A phenylalanine on a helix is the landmark of this site, with a methionine nearby and an arginine-bearing loop just beyond. The target is a pentapeptide repeat-containing protein from Gammaproteobacteria, possibly just one domain of it.

Target sequence: SDLAGGDFRGLDLRLLDAARVDFSDAYFRGADLRGVDLREARLEGASLAHAQISGTYFPLRLAPDEIRMSVNFGTRLRYLPEP

The starting design is a 94-residue helical minibinder: SISVPYMLDAIMDEARQAAKAVAEGKQKDVEQRADAIASMLKYLIEKYKGDGALQQMLIDIYNKLSKMMNAGIYSQEGLREIVDGASDFLRAIQ

Predicted structure:
């Protein structure tokens, strides 16, 4: 589904089925994403400011430092270049 | 841990994207990106408290950003100054 630019700030999303969901440019400030499988979601441009991400699985194109930076500072996620 | 060069690169990218967002009239996007830049600069200012010359460079960048944030008015030129300041700082720490 297409949830690009969506506002998910502060929501409890632990039961989210994120398979093939487009979260590009979405706002996750303070959201609870613990245990959520985002590997098949699109997250380019999303912001994770202060989200809870213990046990969250992220797409391989997102470097761990990008994820940490977004959680700590709210930067928008940037994918690694395609080969 | 996140390296300082990596953080500076992210600041520059956020500022460039904010400048683009100004041109597109996307005020909320500009504000959110500015908040992220400010948060990173505050972290770096504290990190460099033992080096007054480098810390002052970061403070100068932060002051330029804060002026826009306080006014609620962002310009492409003002955001370009943030890019340039971050680039200068990156060069200074090489």
């Amino acid at each position: 589904s297409d949830l690009a630019g969506g506002d998910f700030r502060g929501l409890d999303l632990r039961l989210l089925d994120a398979a093939r969901v487009d979260f590009s440019d979405a706002y996750f400030r303070g959201a609870d994403l613990r245990g959520v499988d985002l590997r098949e979601a699109r997250l380019e441009g999303a912001s994770l400011a202060h989200a809870q991400i213990s046990g969250t699985y992220f797409p391989l194109r997102l470097a761990p430092d990008e994820i940490r930076m977004s959680v700590n500072f709210g930067t928008r996620l940037r994918y690694l270049p395609e080969p | 841990s996140i390296s300082v060069p990596y953080m500076l690169d992210a600041i520059m990218d956020e500022a460039r994207q904010a400048a683009k967002a100004v041109a597109e009239g996307k005020q909320k996007d500009v504000e959110q990106r500015a908040d992220a830049i400010a948060s990173m600069l505050k972290y770096l200012i504290e990190k460099y408290k033992g080096d007054g010359a480098l810390q002052q460079m970061l403070i100068d960048i932060y002051n330029k950003l804060s002026k826009m944030m306080n006014a609620g008015i962002y310009s492409q030129e003002g955001l370009r100054e943030i890019v340039d300041g971050a680039s200068d700082f990156l060069r200074a720490i090489q």

The binder's first two helices cover the target's Met69 and Phe73 and reach its loop residues Thr75, Arg76 and Arg78. Each step edits the binder, starting from the best design so far, called the template. Nothing here is tested at the bench: all structures and binding effects are model predictions.

## Step 1: Position 36

The edit is alanine 36 to glutamine, in helix 2, where the alanine rests on the target's Thr75. Predicted binding is sharply reduced. No reliable complex emerges, probably because glutamine is too long for this close approach.

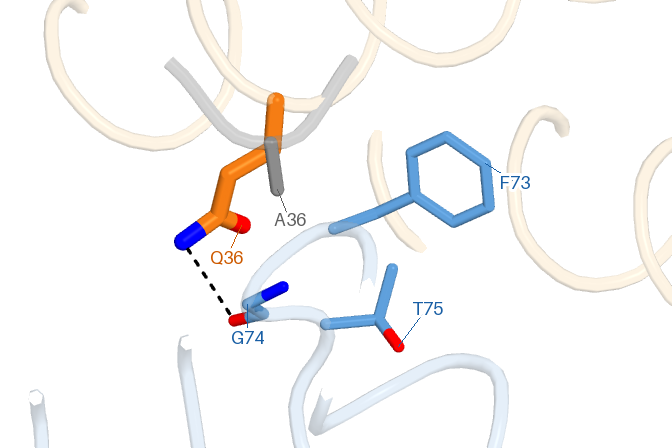
Alanine 36 (gray) to glutamine (orange), beside the target's Phe73, Gly74 and Thr75 (blue). The close-ups each come from a single predicted structure, whose polar contacts are dashed; the description keeps to bonds found in a majority of the models.

## Step 2: Positions 2, 5, 33 and 69

The edits are isoleucine 2 to serine, proline 5 to glutamate, arginine 33 to serine and the binder's methionine 69 to valine. Ile2 touches the target's Arg68 and Met69, Arg33 meets its Arg76, and the others lack steady contacts. This variant is far less likely to bind, by the model. Its placement is uncertain; losing Ile2's nonpolar packing may contribute, but no edit is isolated.

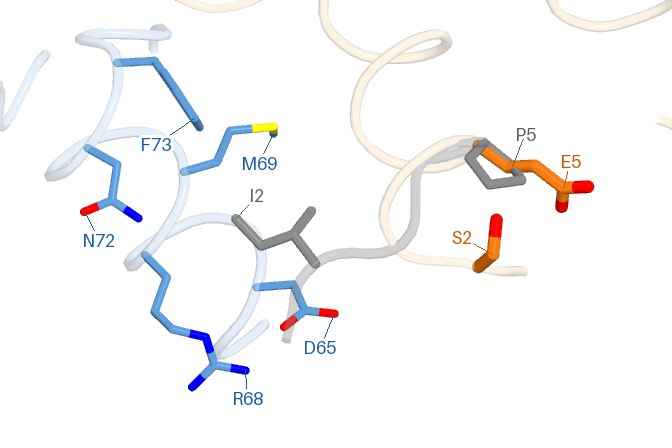
Isoleucine 2 to serine and proline 5 to glutamate, overlaid on the earlier pose near the target's Arg68 and Met69.

## Step 3: Position 28

Lysine 28 to phenylalanine changes a helix 2 residue with no steady target contact. Predicted affinity is higher, and the variant becomes the template. The new ring lies against the target's Tyr27, plausibly adding aromatic packing at the interface's edge.

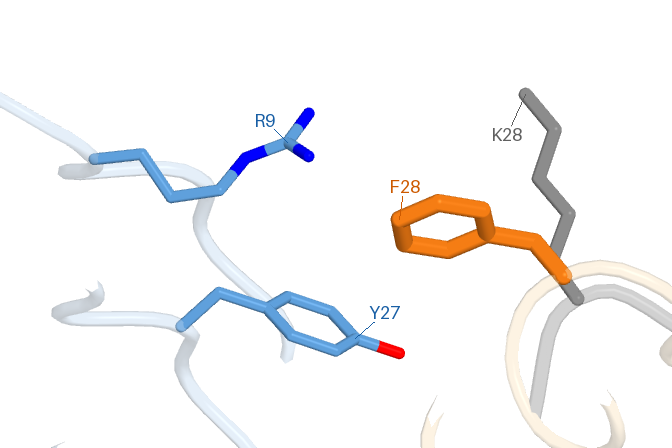
Lysine 28 to phenylalanine, with the target's Arg9 and Tyr27.

## Step 4: Positions 17, 32, 33 and 63

This step combines glutamine 17 to serine, glutamine 32 to methionine, arginine 33 to aspartate and asparagine 63 to glutamine. Gln32 touches the target's Tyr27, Arg33 sits near its like-charged Arg76, and the others have no steady partner. The set is predicted to strengthen binding, and all four enter the template.

The target's Arg76 gains a salt bridge from Asp33 and a hydrogen bond from Ser17. Met32 keeps the Tyr27 contact, and Gln63 stays unengaged. The binder's Phe28 also reaches the target's Arg9, and its Asp29 hydrogen-bonds to Tyr27. Turning repulsion into attraction is a plausible explanation, though the credit belongs to the group.

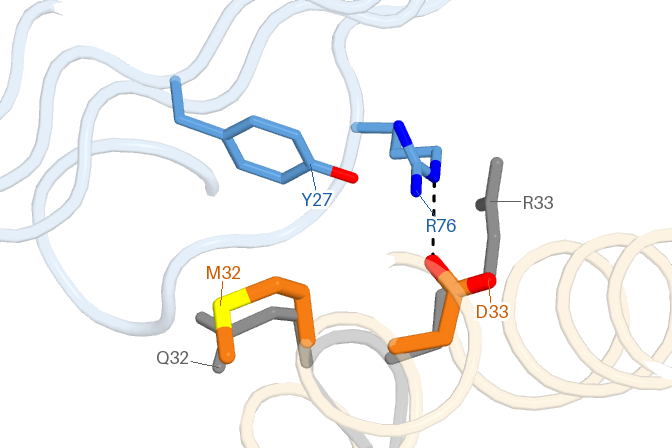
Glutamine 32 to methionine and arginine 33 to aspartate, with the target's Tyr27 and Arg76.

## Step 5: Positions 2, 10, 14 and 17

The edits are isoleucine 2 to methionine, alanine 10 to valine, glutamate 14 to arginine and serine 17 to asparagine. Between them, the old residues touch the target's Arg68, Met69, Thr75 and Arg76. Predicted affinity is much lower. The model cannot place this binder with confidence; crowding at 10 and positive charge near the target's Arg76 are both suspects.

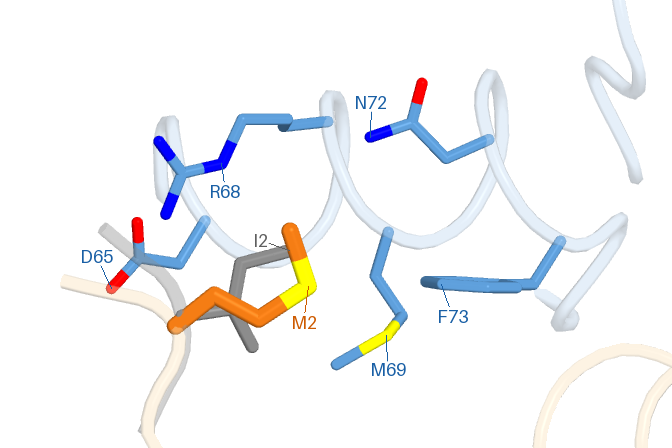
Isoleucine 2 to methionine, near the target's Asp65, Arg68 and Met69.

## Step 6: Position 15

Alanine 15 to valine alters a helix 1 residue without a steady target partner. Predicted binding is improved, and the edit joins the template. Valine makes no steady contact either, so the contacts leave this gain unexplained.

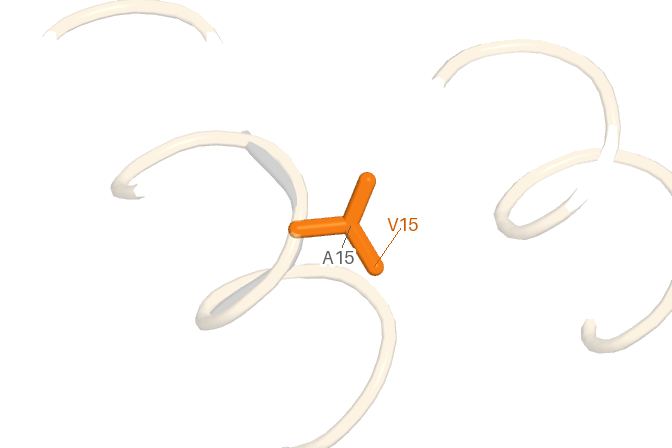
Alanine 15 to valine, with no target residue close enough to draw.

## Step 7: Position 33

Aspartate 33 to tryptophan replaces a salt-bridge partner of the target's Arg76. The edit is predicted to weaken binding greatly. Tryptophan finds no steady partner, and the binder's Phe28 and Asp29 lose their contacts with the target's Tyr27, as does Phe28 with Arg9. The bulky, neutral ring seems to unsettle this whole edge.

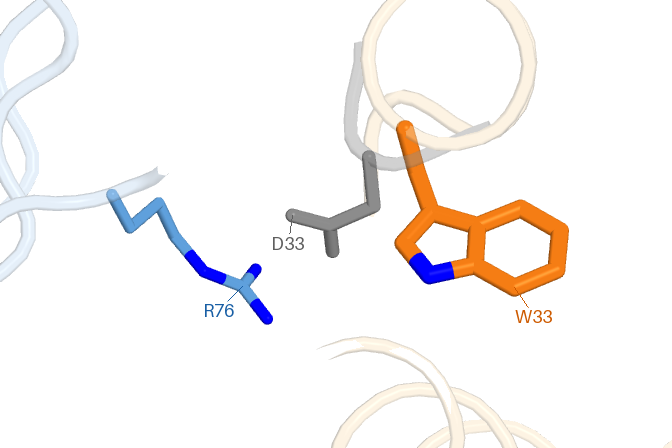
Aspartate 33 to tryptophan, with the target's Arg76.

## Step 8: Position 28

Phenylalanine 28 to tryptophan enlarges the ring that lies on the target's Arg9 and Tyr27. By the model, the variant is much less likely to bind. Tryptophan keeps both partners and adds the target's Asp7, so contacts do not explain the drop. Touching more need not mean fitting better.

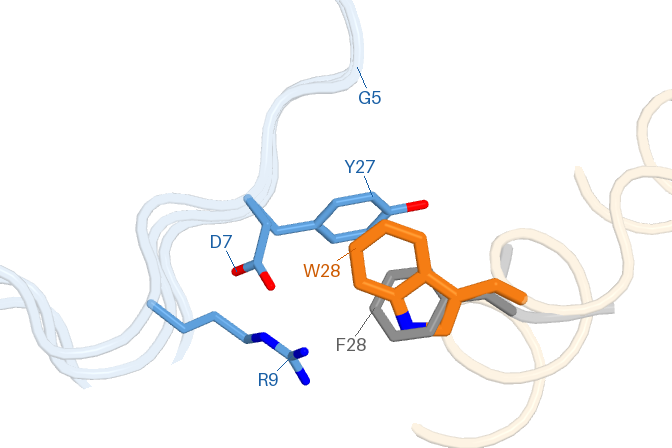
Phenylalanine 28 to tryptophan, with the target's Asp7, Arg9 and Tyr27.

## Step 9: Position 2

Isoleucine 2 to leucine reshapes a loop residue touching the target's Asp65, Arg68 and Met69. Predicted binding is essentially unchanged, and the template keeps isoleucine. Leucine lets go of Arg68 but holds the others, suggesting that similar nonpolar bulk suffices.

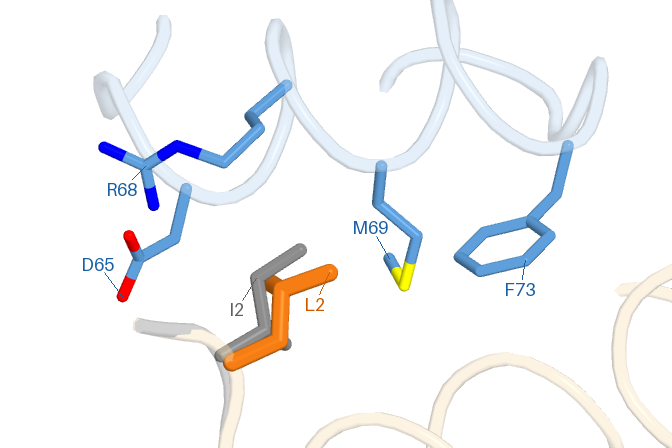
Isoleucine 2 to leucine, with the target's Asp65, Arg68 and Met69.

## Step 10: Position 40

Methionine 40 to phenylalanine changes a helix 2 residue nestled among the target's Met69, Phe73 and Thr75. Predicted affinity is far lower. No dependable pose results; a rigid ring probably cannot follow a space that flexible methionine fills.

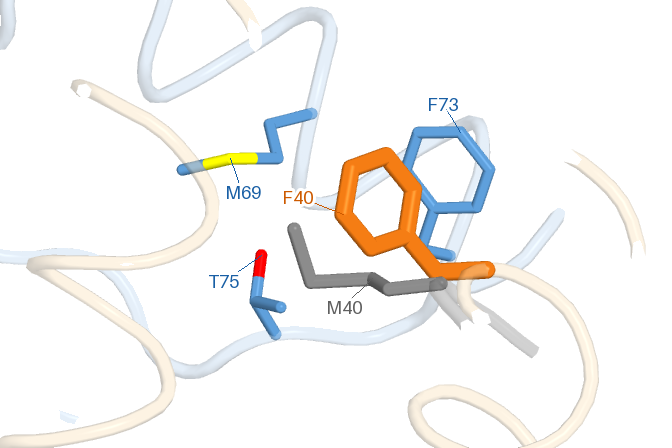
Methionine 40 to phenylalanine, overlaid on the earlier pose with the target's Met69, Phe73 and Thr75.

## Step 11: Positions 12, 32, 39 and 71

The edits are methionine 12 to lysine, methionine 32 to glutamate, serine 39 to alanine and alanine 71 to serine. Met32 touches the target's Tyr27 and Ser39 its Phe73; the others lack steady contacts. Predicted binding is reduced. Glu32 and Ala39 retain those partners, but the binder's Met40 loses the target's Met69. Looser central packing may matter, though no single edit can be blamed.

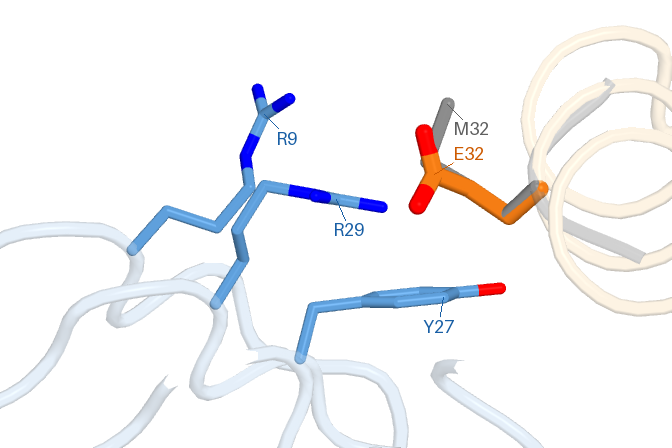
Methionine 32 to glutamate, with the target's Arg9, Tyr27 and Arg29.

## Step 12: Positions 2, 10, 14 and 36

Here the edits are isoleucine 2 to valine, alanine 10 to threonine, glutamate 14 to phenylalanine and alanine 36 to serine. On the target, Ile2 touches Asp65, Arg68 and Met69, Ala10 meets Met69, Glu14 contacts Thr75 and Arg76, and Ala36 rests on Gly74 and Thr75. Together they are predicted to weaken binding severely.

Thr10 gains a hydrogen bond to the target's Arg78, and Ser36 bonds to target backbone. However, Phe14 cannot keep glutamate's hydrogen bond to the Arg76 backbone, Val2 misses Arg68, and the binder's Asp13, Ser17 and Ser39 lose contacts. Added bulk may collectively shift the helices.

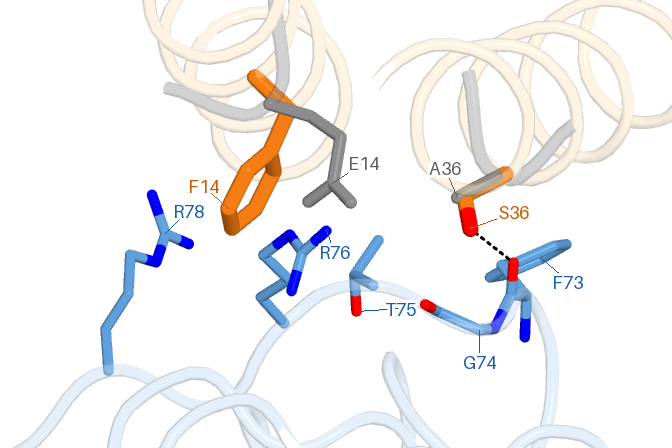
Alanine 36 to serine and glutamate 14 to phenylalanine, along the target's Phe73, Gly74, Thr75, Arg76 and Arg78.

## Step 13: Position 17

Serine 17 to threonine modifies a hydrogen-bond partner of the target's Arg76. Predicted affinity holds about level, and serine stays. Threonine leans on Arg76 instead, so that hydrogen bond appears dispensable.

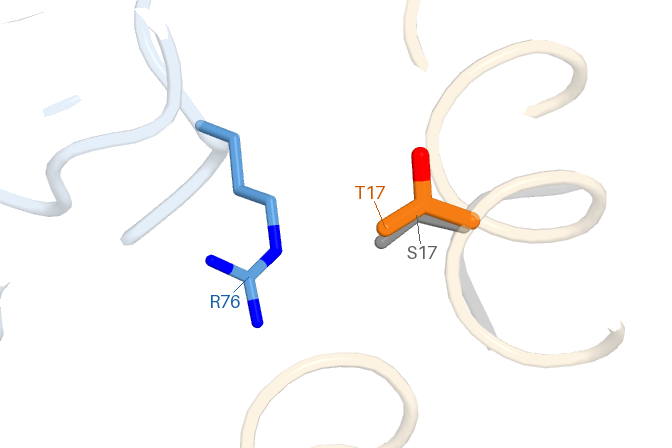
Serine 17 to threonine, with the target's Arg76.

## Step 14: Position 73

Isoleucine 73 to glutamate changes a binder loop residue with no steady target contact. Predicted binding barely moves, and the edit is not kept. Glutamate also stays unengaged, as fits a position outside the interface.

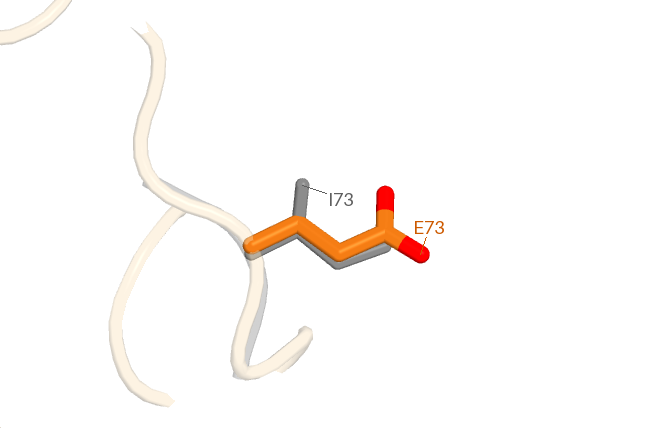
The binder's isoleucine 73 to glutamate, with no target residue close enough to draw.

## Step 15: Position 17

Serine 17 to leucine again replaces the hydroxyl bonded to the target's Arg76. The variant is less likely to bind, by the model. Leucine packs against Arg76 as threonine does, so its greater size and lack of polarity are the likelier problem.

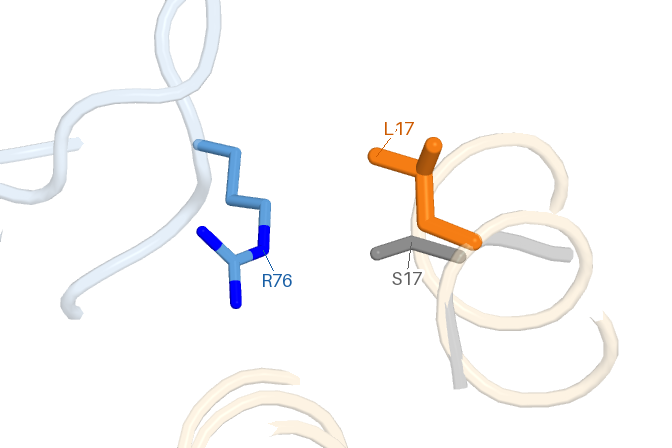
Serine 17 to leucine, with the target's Arg76.

## Step 16: Position 33

Aspartate 33 to glutamate lengthens the acid paired with the target's Arg76. Predicted binding is strongly reduced. The salt bridge survives and packing on Arg76 is added, but the binder's Ala36 loses the target's Thr75. The extra carbon may push helix 2 away, making length matter alongside charge.

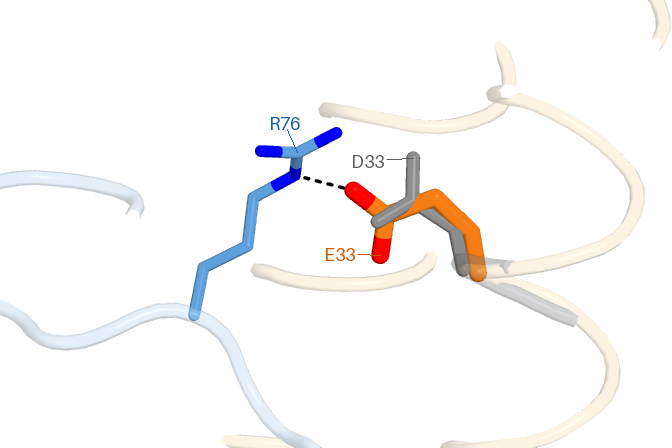
Aspartate 33 to glutamate, with the target's Arg76.

## Step 17: Position 10

Alanine 10 to arginine replaces a small helix 1 residue on the target's Met69. Predicted affinity is much lower. Arginine reaches widely, forming a salt bridge with the target's Glu66 and a hydrogen bond to its Arg76 backbone, but comes close to its positive Arg78. The binder's Met7 gains a contact while Asp13 and Ala36 lose packing, so crowding and repulsion probably outweigh the gains.

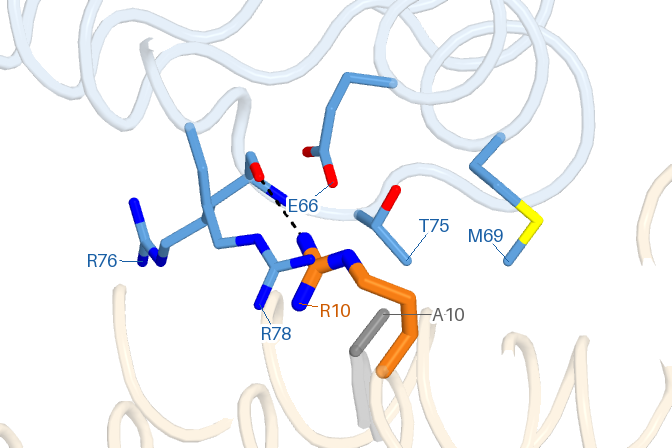
Alanine 10 to arginine, among the target's Glu66, Met69, Thr75, Arg76 and Arg78.

## Step 18: Position 7

Methionine 7 to glutamate changes a helix 1 residue lying on the target's Phe73. The edit is predicted to weaken binding. Glutamate leaves Phe73 and only grazes the target's Met69, presumably because a carboxylate suits this nonpolar patch poorly.

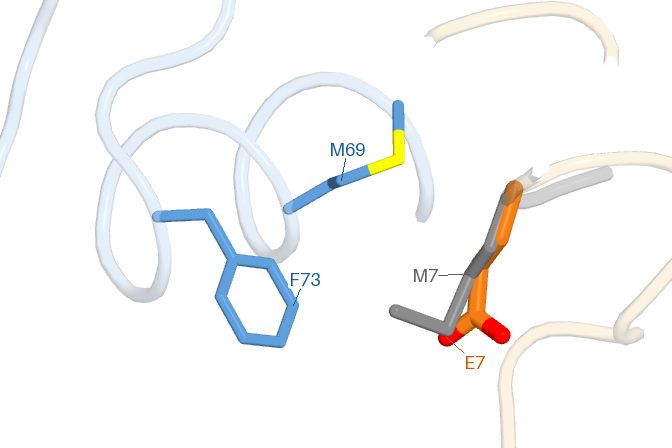
Methionine 7 to glutamate, with the target's Met69 and Phe73.

## What the target wants

The best design is the template from step 6, carrying Val15, Ser17, Phe28, Met32, Asp33 and Gln63. Its modelled interface is confident, and its predicted binding is far better than the start's.

Final sequence: SISVPYMLDAIMDEVRSAAKAVAEGKQFDVEMDADAIASMLKYLIEKYKGDGALQQMLIDIYQKLSKMMNAGIYSQEGLREIVDGASDFLRAIQ

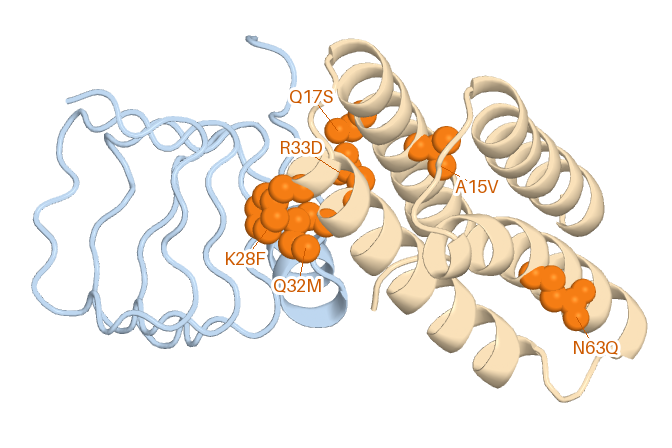
The final complex, with the target pale blue, the binder pale orange and side chains that differ from the start as orange spheres.

The predictions favor nonpolar cover for the target's Met69 and Phe73: binder methionines at 7 and 40 and isoleucine or leucine at 2, alongside Tyr6 and Tyr43, which are never varied. Alanine is favored at 10 and 36, where the helices approach closely.

Around the target's arginines, the favored design is acidic. The binder's Asp9 and Asp13 pair with Arg78, while its Glu14, Asp29 and Asp33 engage Arg76. Position 33 prefers aspartate specifically, and 17 accepts serine or threonine. Beside the target's Tyr27, the predictions favor phenylalanine at 28, accompanied by Met32. Valine at 15 helps for reasons the contacts do not show.

The predictions argue against extra bulk at 10, 17, 28, 33, 36 and 40, an acid facing the target's Phe73, and positive charge beside its Arg76 or Arg78.